A minibinder against a DUF7718 domain-containing protein

The starting design was a 71-residue minibinder that paired its first strand with an exposed strand edge of the target and laid its first helix across the neighbouring sheet. The target was a DUF7718 domain-containing protein from Anaerolineae, possibly just one domain of it. All structures and outcomes here came from computer prediction, and real binding may differ.

Target sequence: MAQLNAPEDKVCKTLAQETAFEVSLDLGVMMRVRFVRQRNRIISFVVQLECLIDNNWYPIIRYDTAHQFAHYDILRPDGTQDKRPMSVTDFNEALTYAQQDIKANFRYYRTRFEGWLNE

Starting binder sequence: QLLSARFNNVEGFIYFVAFMGIDSEEALRALKEFLEEEGVDKEELYELFNELKGISREEFDKFYDKALAVQ

Predicted structure:
Amino acid sequence: MAQLNAPEDKVCKTLAQETAFEVSLDLGVMMRVRFVRQRNRIISFVVQLECLIDNNWYPIIRYDTAHQFAHYDILRPDGTQDKRPMSVTDFNEALTYAQQDIKANFRYYRTRFEGWLNE
Amino acid sequence: QLLSARFNNVEGFIYFVAFMGIDSEEALRALKEFLEEEGVDKEELYELFNELKGISREEFDKFYDKALAVQ
């Protein structure tokens, strides 16, 4: 690679390391966020809601950029999932939307999942 | 009530603060702890908040001063 001795700011811009944080939204409710950003662009992300139900942690809904577009997975207790595209296609906006949706709606998502567990 | 967070770097901290709200008790406590553990320059921190999340100088200064005055 002709760029192996490139200035340090160019090397820093090629970092592959993820940024991550997690937030307890309520007792037994966790949101986990991971993303890769280069300059002002989000290259990829995963945002996942997890809930503690009957002493087990379950993933409830996951927003991510797998397959190179923003989508979300509705996760079920039997291990199946329903994959749907997000209406927001810009990854920066989609990352923000995913967090806001989970913050606003985690009680609904948890209750829905609990309903499926009791079927 | 018992909101908490973990993050892996300063960028993660900034995104956490933006999520919780810059005026939240959780964000204030997190900033105070961050400053006690890290020797981050105030101006560098402001520049990162502004670049990543568009936080105004006025909002940042208020946030920073509140964190320093806590307890």

Binder S4, R6 and N8 made backbone hydrogen bonds to target S24, E22 and A20, while binder F7, Y15 and F16 gathered around target F21. Binder E11 formed a salt bridge with target R37, and binder F19 reached toward target Q99 and K103. Each mutant was built from, and compared with, the best design so far, the incumbent.

1. M20->F + L52->F lowered predicted affinity. In the first helix, M20 had only grazed target V23 and K103, whereas the phenylalanine leaned on target Q99. In the third helix, F52 met target R37 as leucine had. The binder shifted, gaining some contacts but losing those of E11 with target T19 and F16 with target F21. The added rings may have unsettled the fit, and the start remained the incumbent.

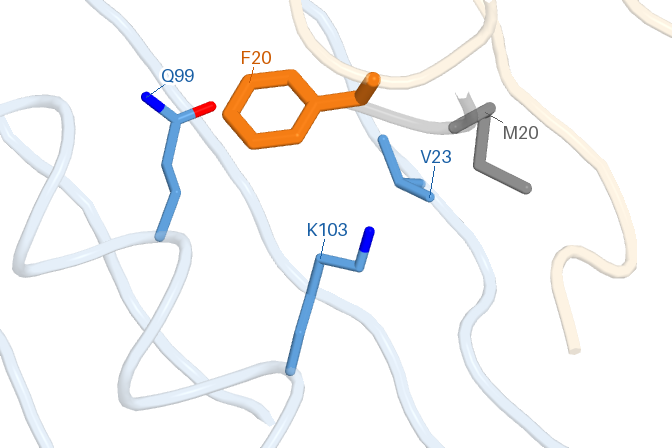
M20->F beside target V23, Q99 and K103, with the old side chain gray, the new one orange and target residues blue. These views use one predicted model apiece and draw its polar contacts as dashes; the text follows the consensus of the predictions, so the two can differ.

2. With L2->V + S4->Y + G12->A + F19->L, predicted affinity rose. Near the N-terminus, V2 settled against target V23, where leucine had only brushed target S24. Y4 kept its backbone bond and added packing on target S24 and M30. In the helix, A12 put a methyl group against target F21, which glycine had scarcely reached. L19 gave up target V23, L25 and M31 for F21 and Q100, retaining Q99 and K103. Binder L3 also joined the strand pairing. Closer packing along the edge plausibly helped, though no single mutation could be credited. This became the incumbent.

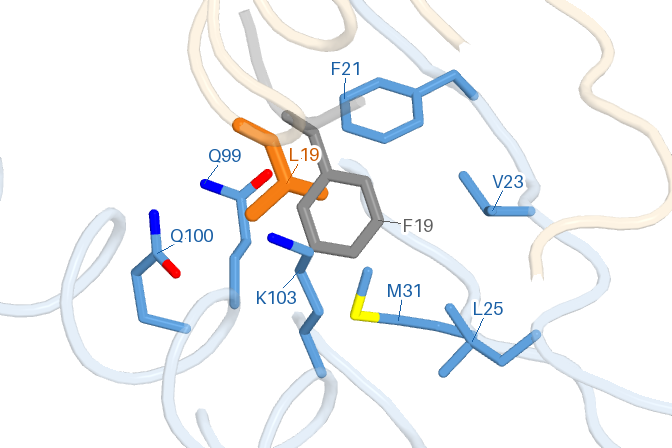
F19->L among target F21, V23, L25, M31, Q99, Q100 and K103.

3. Y15->E + G39->D was superior by the score. Tyrosine at helix position 15 had been resting on target F35. Glutamate lay against target F21, F35 and Q99 and hydrogen-bonded to Q99, suggesting that its carbon stem suited the rings and its tip the amide. Loop position 39 had no lasting target contact before or after, though an indirect effect was possible. Both mutations were carried forward.

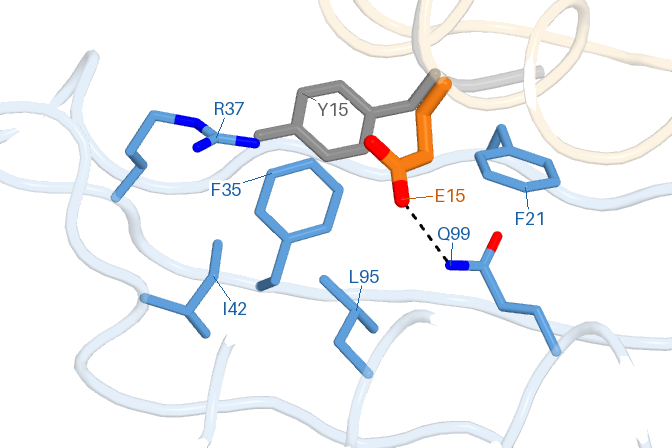
Y15->E with target F21, F35, R37, L95 and Q99.

4. Predicted affinity fell sharply for V2->M + F7->K + E11->D. M2 left target V23 for L25 and K103, and lysine at strand position 7 lost the ring's packing on target F21. The shorter D11 kept the salt bridge to target R37 but not the hydrogen bond to target T19. The pose moved and the N-terminal strand pairing frayed, so the salt bridge apparently could not compensate.

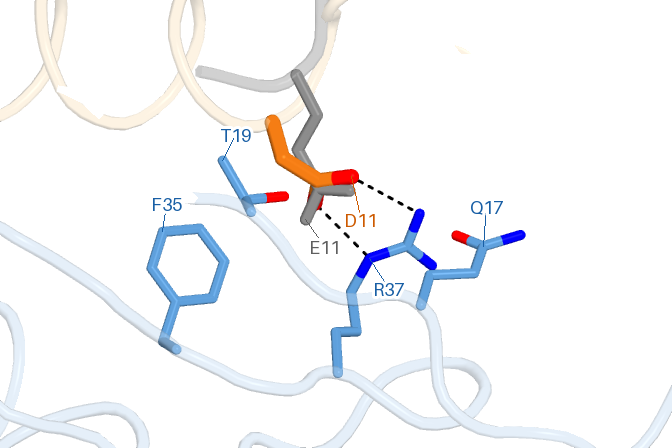
E11->D near target T19, F35 and R37.

5. N9->S + E15->I + L19->N proved far inferior by the score, and the model could not place the binder reliably. Loop residue N9 and helix residue E15 had hydrogen-bonded to target T19 and Q99, respectively. Serine is shorter, isoleucine has no polar tip, and asparagine offers little for the packing L19 had supplied around target F21 and K103. Any of these could have mattered.

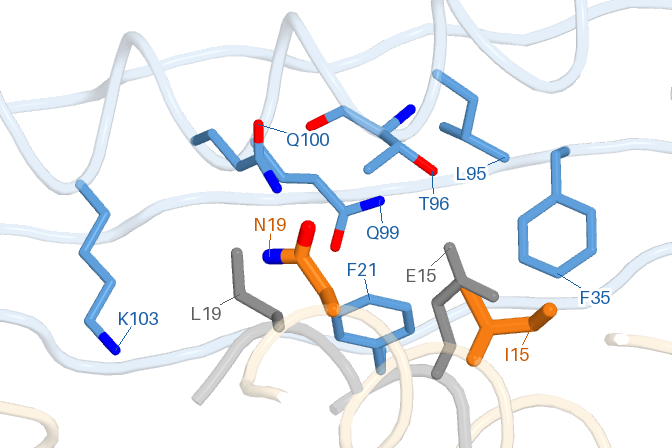
L19->N and E15->I facing target F21, F35, Q99, Q100 and K103.

6. A12->L + M20->D brought a steep fall in predicted affinity, with no dependable binding mode. A12 had sat directly against target F21, perhaps leaving no room for leucine. Aspartate might have attracted target K103, but it lacked the long, flexible chain that M20 had laid against that lysine.

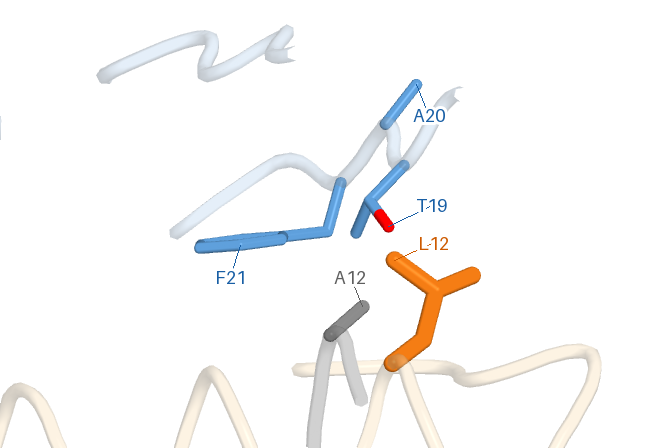
A12->L next to target T19, A20 and F21.

7. For E15->L + A18->M, predicted affinity dropped heavily, and the docking became uncertain. Leucine could in principle cover target F21 and F35, but could not replace the hydrogen bond from E15 to target Q99. Methionine also added bulk where helix residue A18 had only skimmed target Q100.

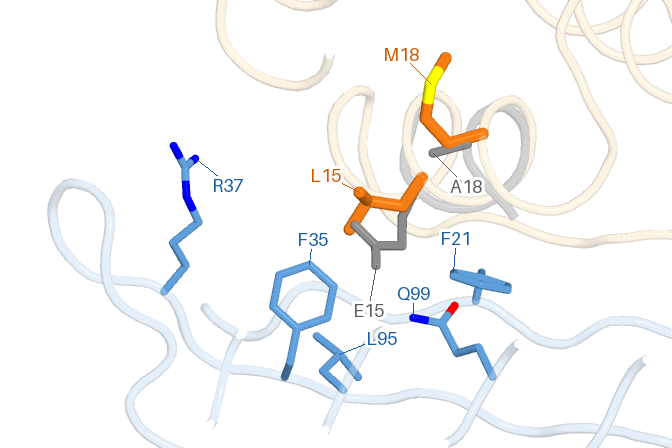
E15->L and A18->M with target F21, F35, R37, L95 and Q99.

8. Y4->R + F16->A scored as far inferior. R4 lost the backbone bond to target S24 and the packing on S24 and M30, merely brushing target E22. A16 still touched target F21 but no longer reached V23. Binder L19 took up contact with target V23 and M31, yet the N-terminus loosened. Removing two aromatic rings probably stripped away too much packing.

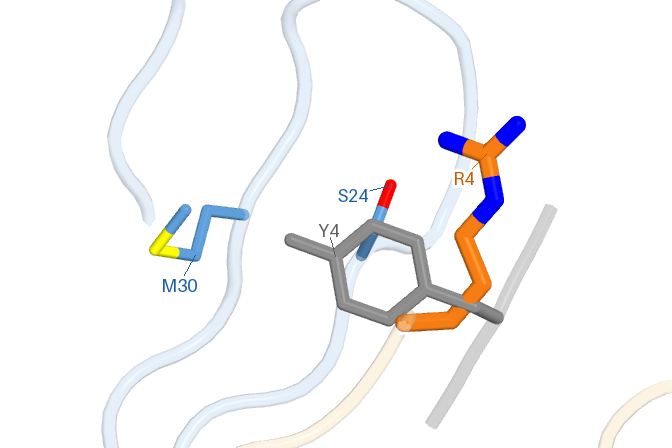
Y4->R beside target S24 and M30.

9. V2->T + F7->I + N8->R sent predicted affinity far down and left the binder's position unresolved. Threonine put a hydroxyl where V2 had met hydrophobic target V23, and isoleucine removed the ring lying on target F21. Loop residue N8 had hydrogen-bonded to the backbone of target E18 and A20, a close-range arrangement that a long arginine would probably struggle to reproduce.

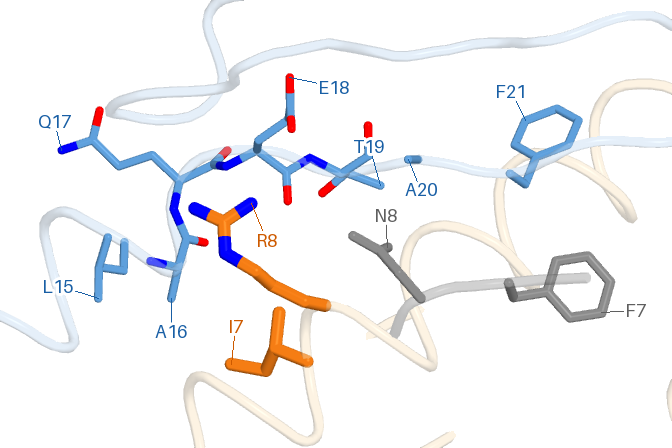
N8->R and F7->I, laid onto the earlier pose, near target E18, T19, A20 and F21.

10. L3->Q + N8->K + A12->Y was also much inferior by the score, yielding no trustworthy complex. Glutamine made strand position 3 polar where leucine had packed on target D26 and L27. Lysine removed the N8 amide from beside the target backbone, and tyrosine may have crowded target F21 where a methyl had sufficed.

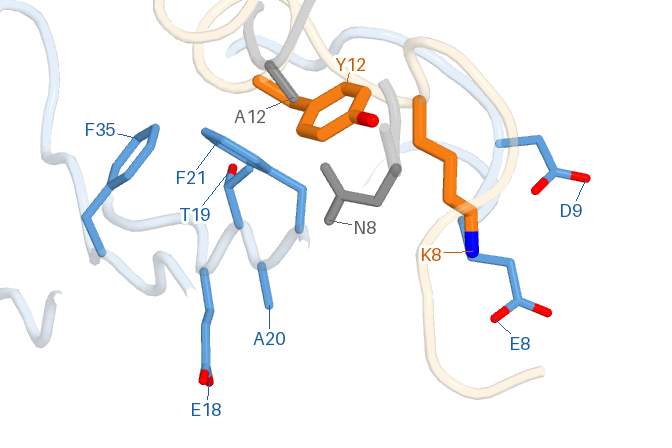
A12->Y and N8->K with target E18, T19, A20, F21 and F35.

11. Predicted affinity plunged with V2->Y + F7->Y + N9->L + L52->W, and no convincing placement emerged. Three mutations enlarged side chains that already touched the target, V2 at target V23, F7 at target F21 and L52 at target R37. The fourth removed the amide with which N9 had bonded to target T19. Crowding and a lost hydrogen bond were both plausible causes.

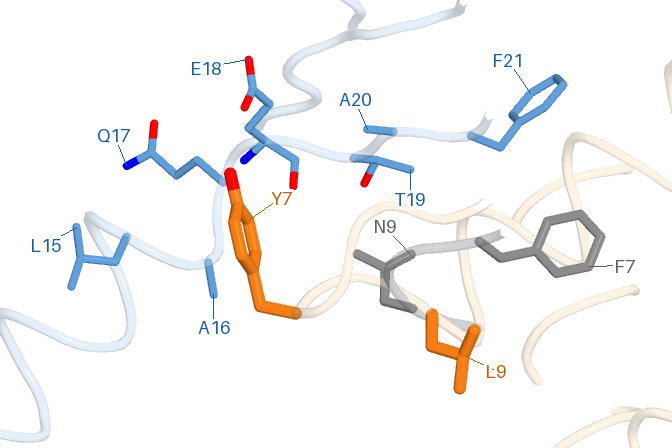
F7->Y and N9->L, laid onto the earlier pose, near target E18, T19, A20 and F21.

12. L3->M + A5->K + N8->H + L19->S came out far inferior by the score, without a reliable pose. M3 was a mild exchange beside target D26 and L27, but K5 brought length and charge to where alanine had met target V23. Histidine replaced the N8 amide near target E18 and A20, and serine was probably too small to span target F21, Q99, Q100 and K103 as L19 had.

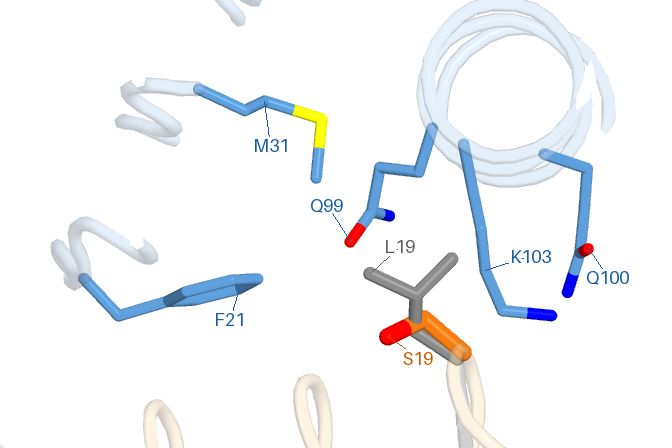
L19->S, laid onto the earlier pose, with target F21, M31, Q99, Q100 and K103.

13. L3->V + A5->S + E11->K + F16->L cut predicted affinity severely, and the binder docked differently. V3 and S5 lost their hold on the target strand, and K11 no longer engaged target T19, F35 or R37. L16 lay on target F35 instead of F21 and V23. Turning the partner of target R37 positive could have repelled it, although the other mutations may have shared the blame.

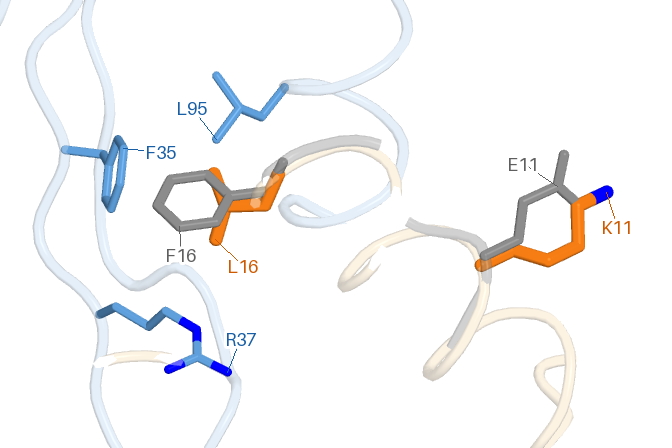
F16->L and E11->K, with the old binder laid onto the new pose, near target F35, R37 and L95.

14. A12->F + M20->G produced a large fall in predicted affinity and no credible docking. Glycine removed the side chain resting on target K103 and tends to weaken helices. Phenylalanine, like leucine and tyrosine before it, may have been too big to fit against target F21, though none of the three had been tested alone.

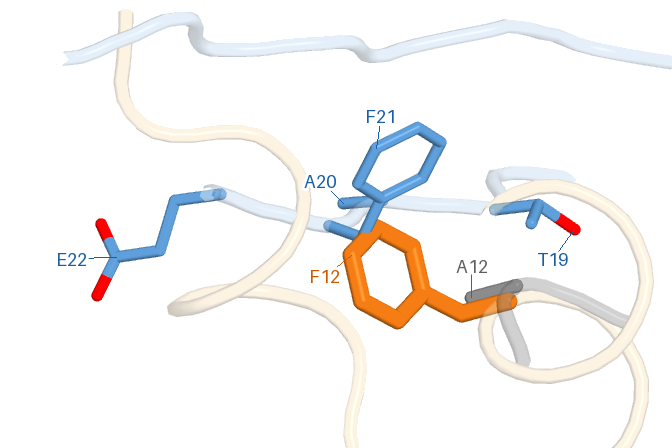
A12->F, laid onto the earlier pose, beside target T19, A20, F21 and E22.

15. By the score, F16->E + L19->R was greatly inferior, and the model found no firm arrangement. Glutamate put a charge where F16 had covered hydrophobic target F21 and V23. Arginine replaced a leucine that had packed on target F21 and K103, bringing like charges together. Both seemed poor matches for this patch.

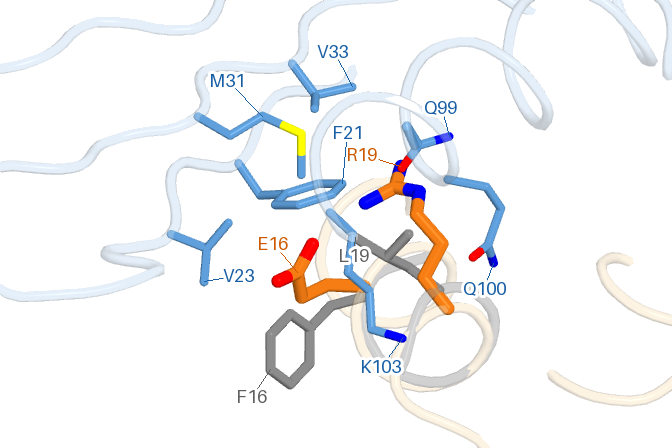
L19->R and F16->E, laid onto the earlier pose, with target F21, V23, M31, Q99 and K103.

16. After V2->L + E15->A, predicted affinity fell a long way. L2 lost the packing on target V23 and only grazed target S24. A15 still touched target F21 and F35 but lost target Q99, and the pose slid, breaking the hydrogen bond from binder N9 to target T19. As with isoleucine and leucine at position 15, the missing polar tip may have contributed.

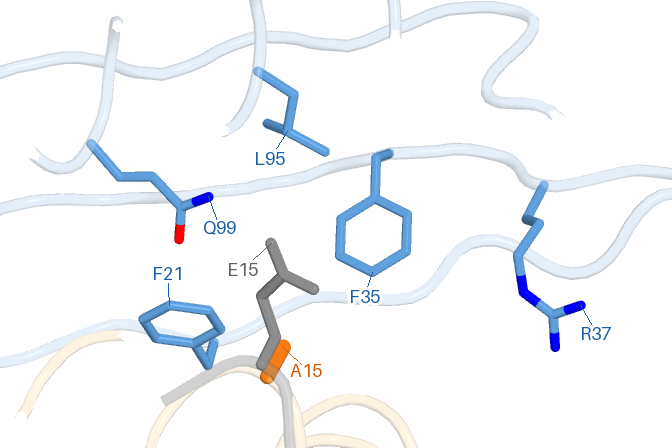
E15->A with target F21, F35, R37, L95 and Q99.

17. F13->L + E26->D + S56->T raised predicted affinity. These positions, in the first helix, the second helix and a loop, made no persistent target contact before or after. Elsewhere, binder Q1 lost its backbone bond to target L25, and binder L19 left target F21. The contacts did not explain the gain, which may have arisen within the binder's own fold. This mutant became the incumbent.

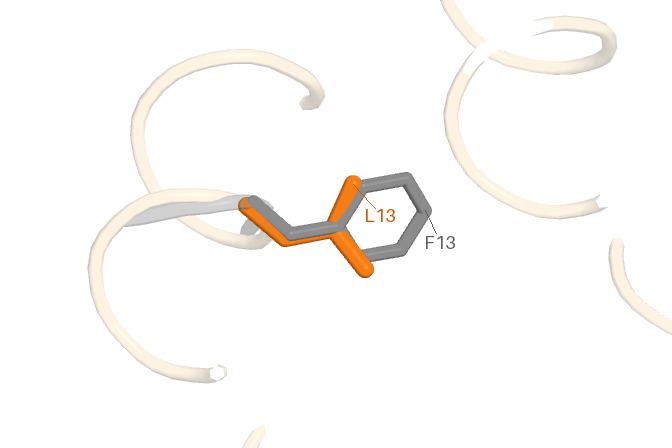
F13->L, with no target residue close enough to be drawn.

18. N8->H + F16->W + M20->E was inferior by the score. H8 kept the backbone pairing with target A20 and hydrogen-bonded to target E22, but lost asparagine's contacts with target E18 and T19. W16 still covered target F21 and V23 while reaching K103, and E20 replaced packing on that lysine with a salt bridge. Meanwhile, binder N9 and E15 lost their hydrogen bonds to target T19 and Q99. The new contacts apparently did not repay the old.

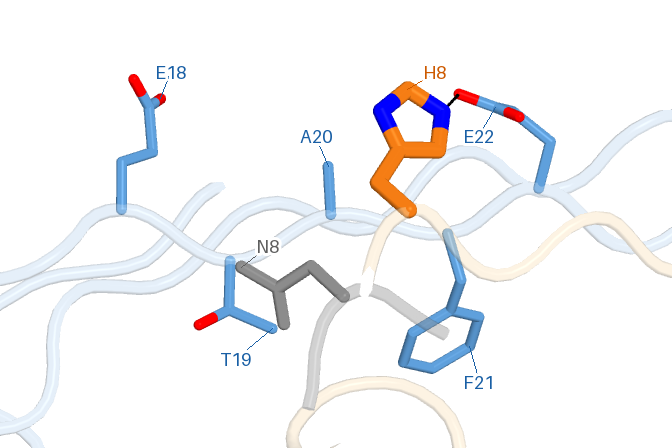
N8->H beside target E18, T19, A20, F21 and E22.

19. With A5->N + N8->H, predicted affinity fell steeply and the pose became unreliable. Asparagine put a polar group where A5 had packed on target V23, and histidine again displaced the amide near target E18 and A20. Since H8 had allowed docking in the previous mutant, N5 was the likelier culprit, though the accompanying mutations differed.

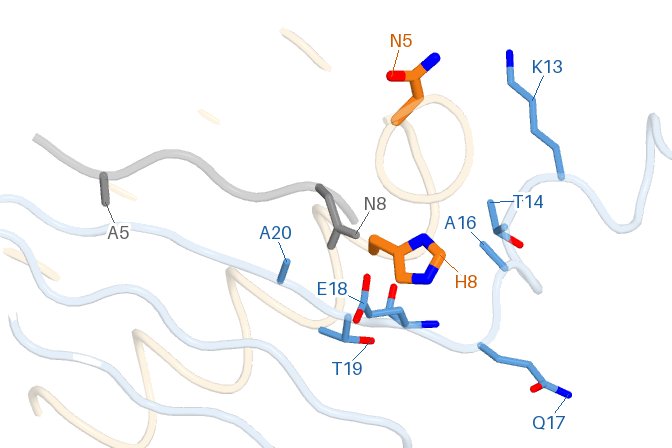
N8->H and A5->N, laid onto the earlier pose, near target Q17, E18, T19 and A20.

The best design overall was mutant 17, far superior to the start by the score and with a confidently modelled interface. It carried L2->V + S4->Y + G12->A + F13->L + Y15->E + F19->L + E26->D + G39->D + S56->T.

Final binder sequence: QVLYARFNNVEALIEFVALMGIDSEDALRALKEFLEEEDVDKEELYELFNELKGITREEFDKFYDKALAVQ

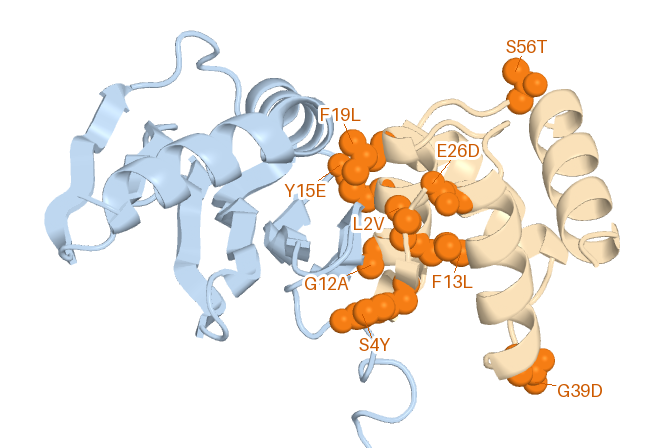
The final complex, with the target pale blue, the binder pale orange and side chains that differ from the start as orange spheres.

Mutations always came in groups, so preferences at single positions remained inferences. The predictions favored a binder strand paired with target A20, E22 and S24, with compact V2 and A5 against target V23, L3 against target L27 and aromatic Y4 over target M30. They favored surrounding target F21 with aromatic F7 and F16 and a small A12, and resting flexible hydrophobic L19 and M20 against target K103. At the polar rim, they favored asparagines at binder 8 and 9 for the target's E18 to A20 stretch, and glutamates at 11 and 15, which both bridged to target R37 in the final model and hydrogen-bonded to target T19 and Q99, respectively. They argued against bulk at binder 12, polar side chains at 5 and 19, charge at 7 and 16, a positive charge at 11, and a purely hydrocarbon side chain at 15.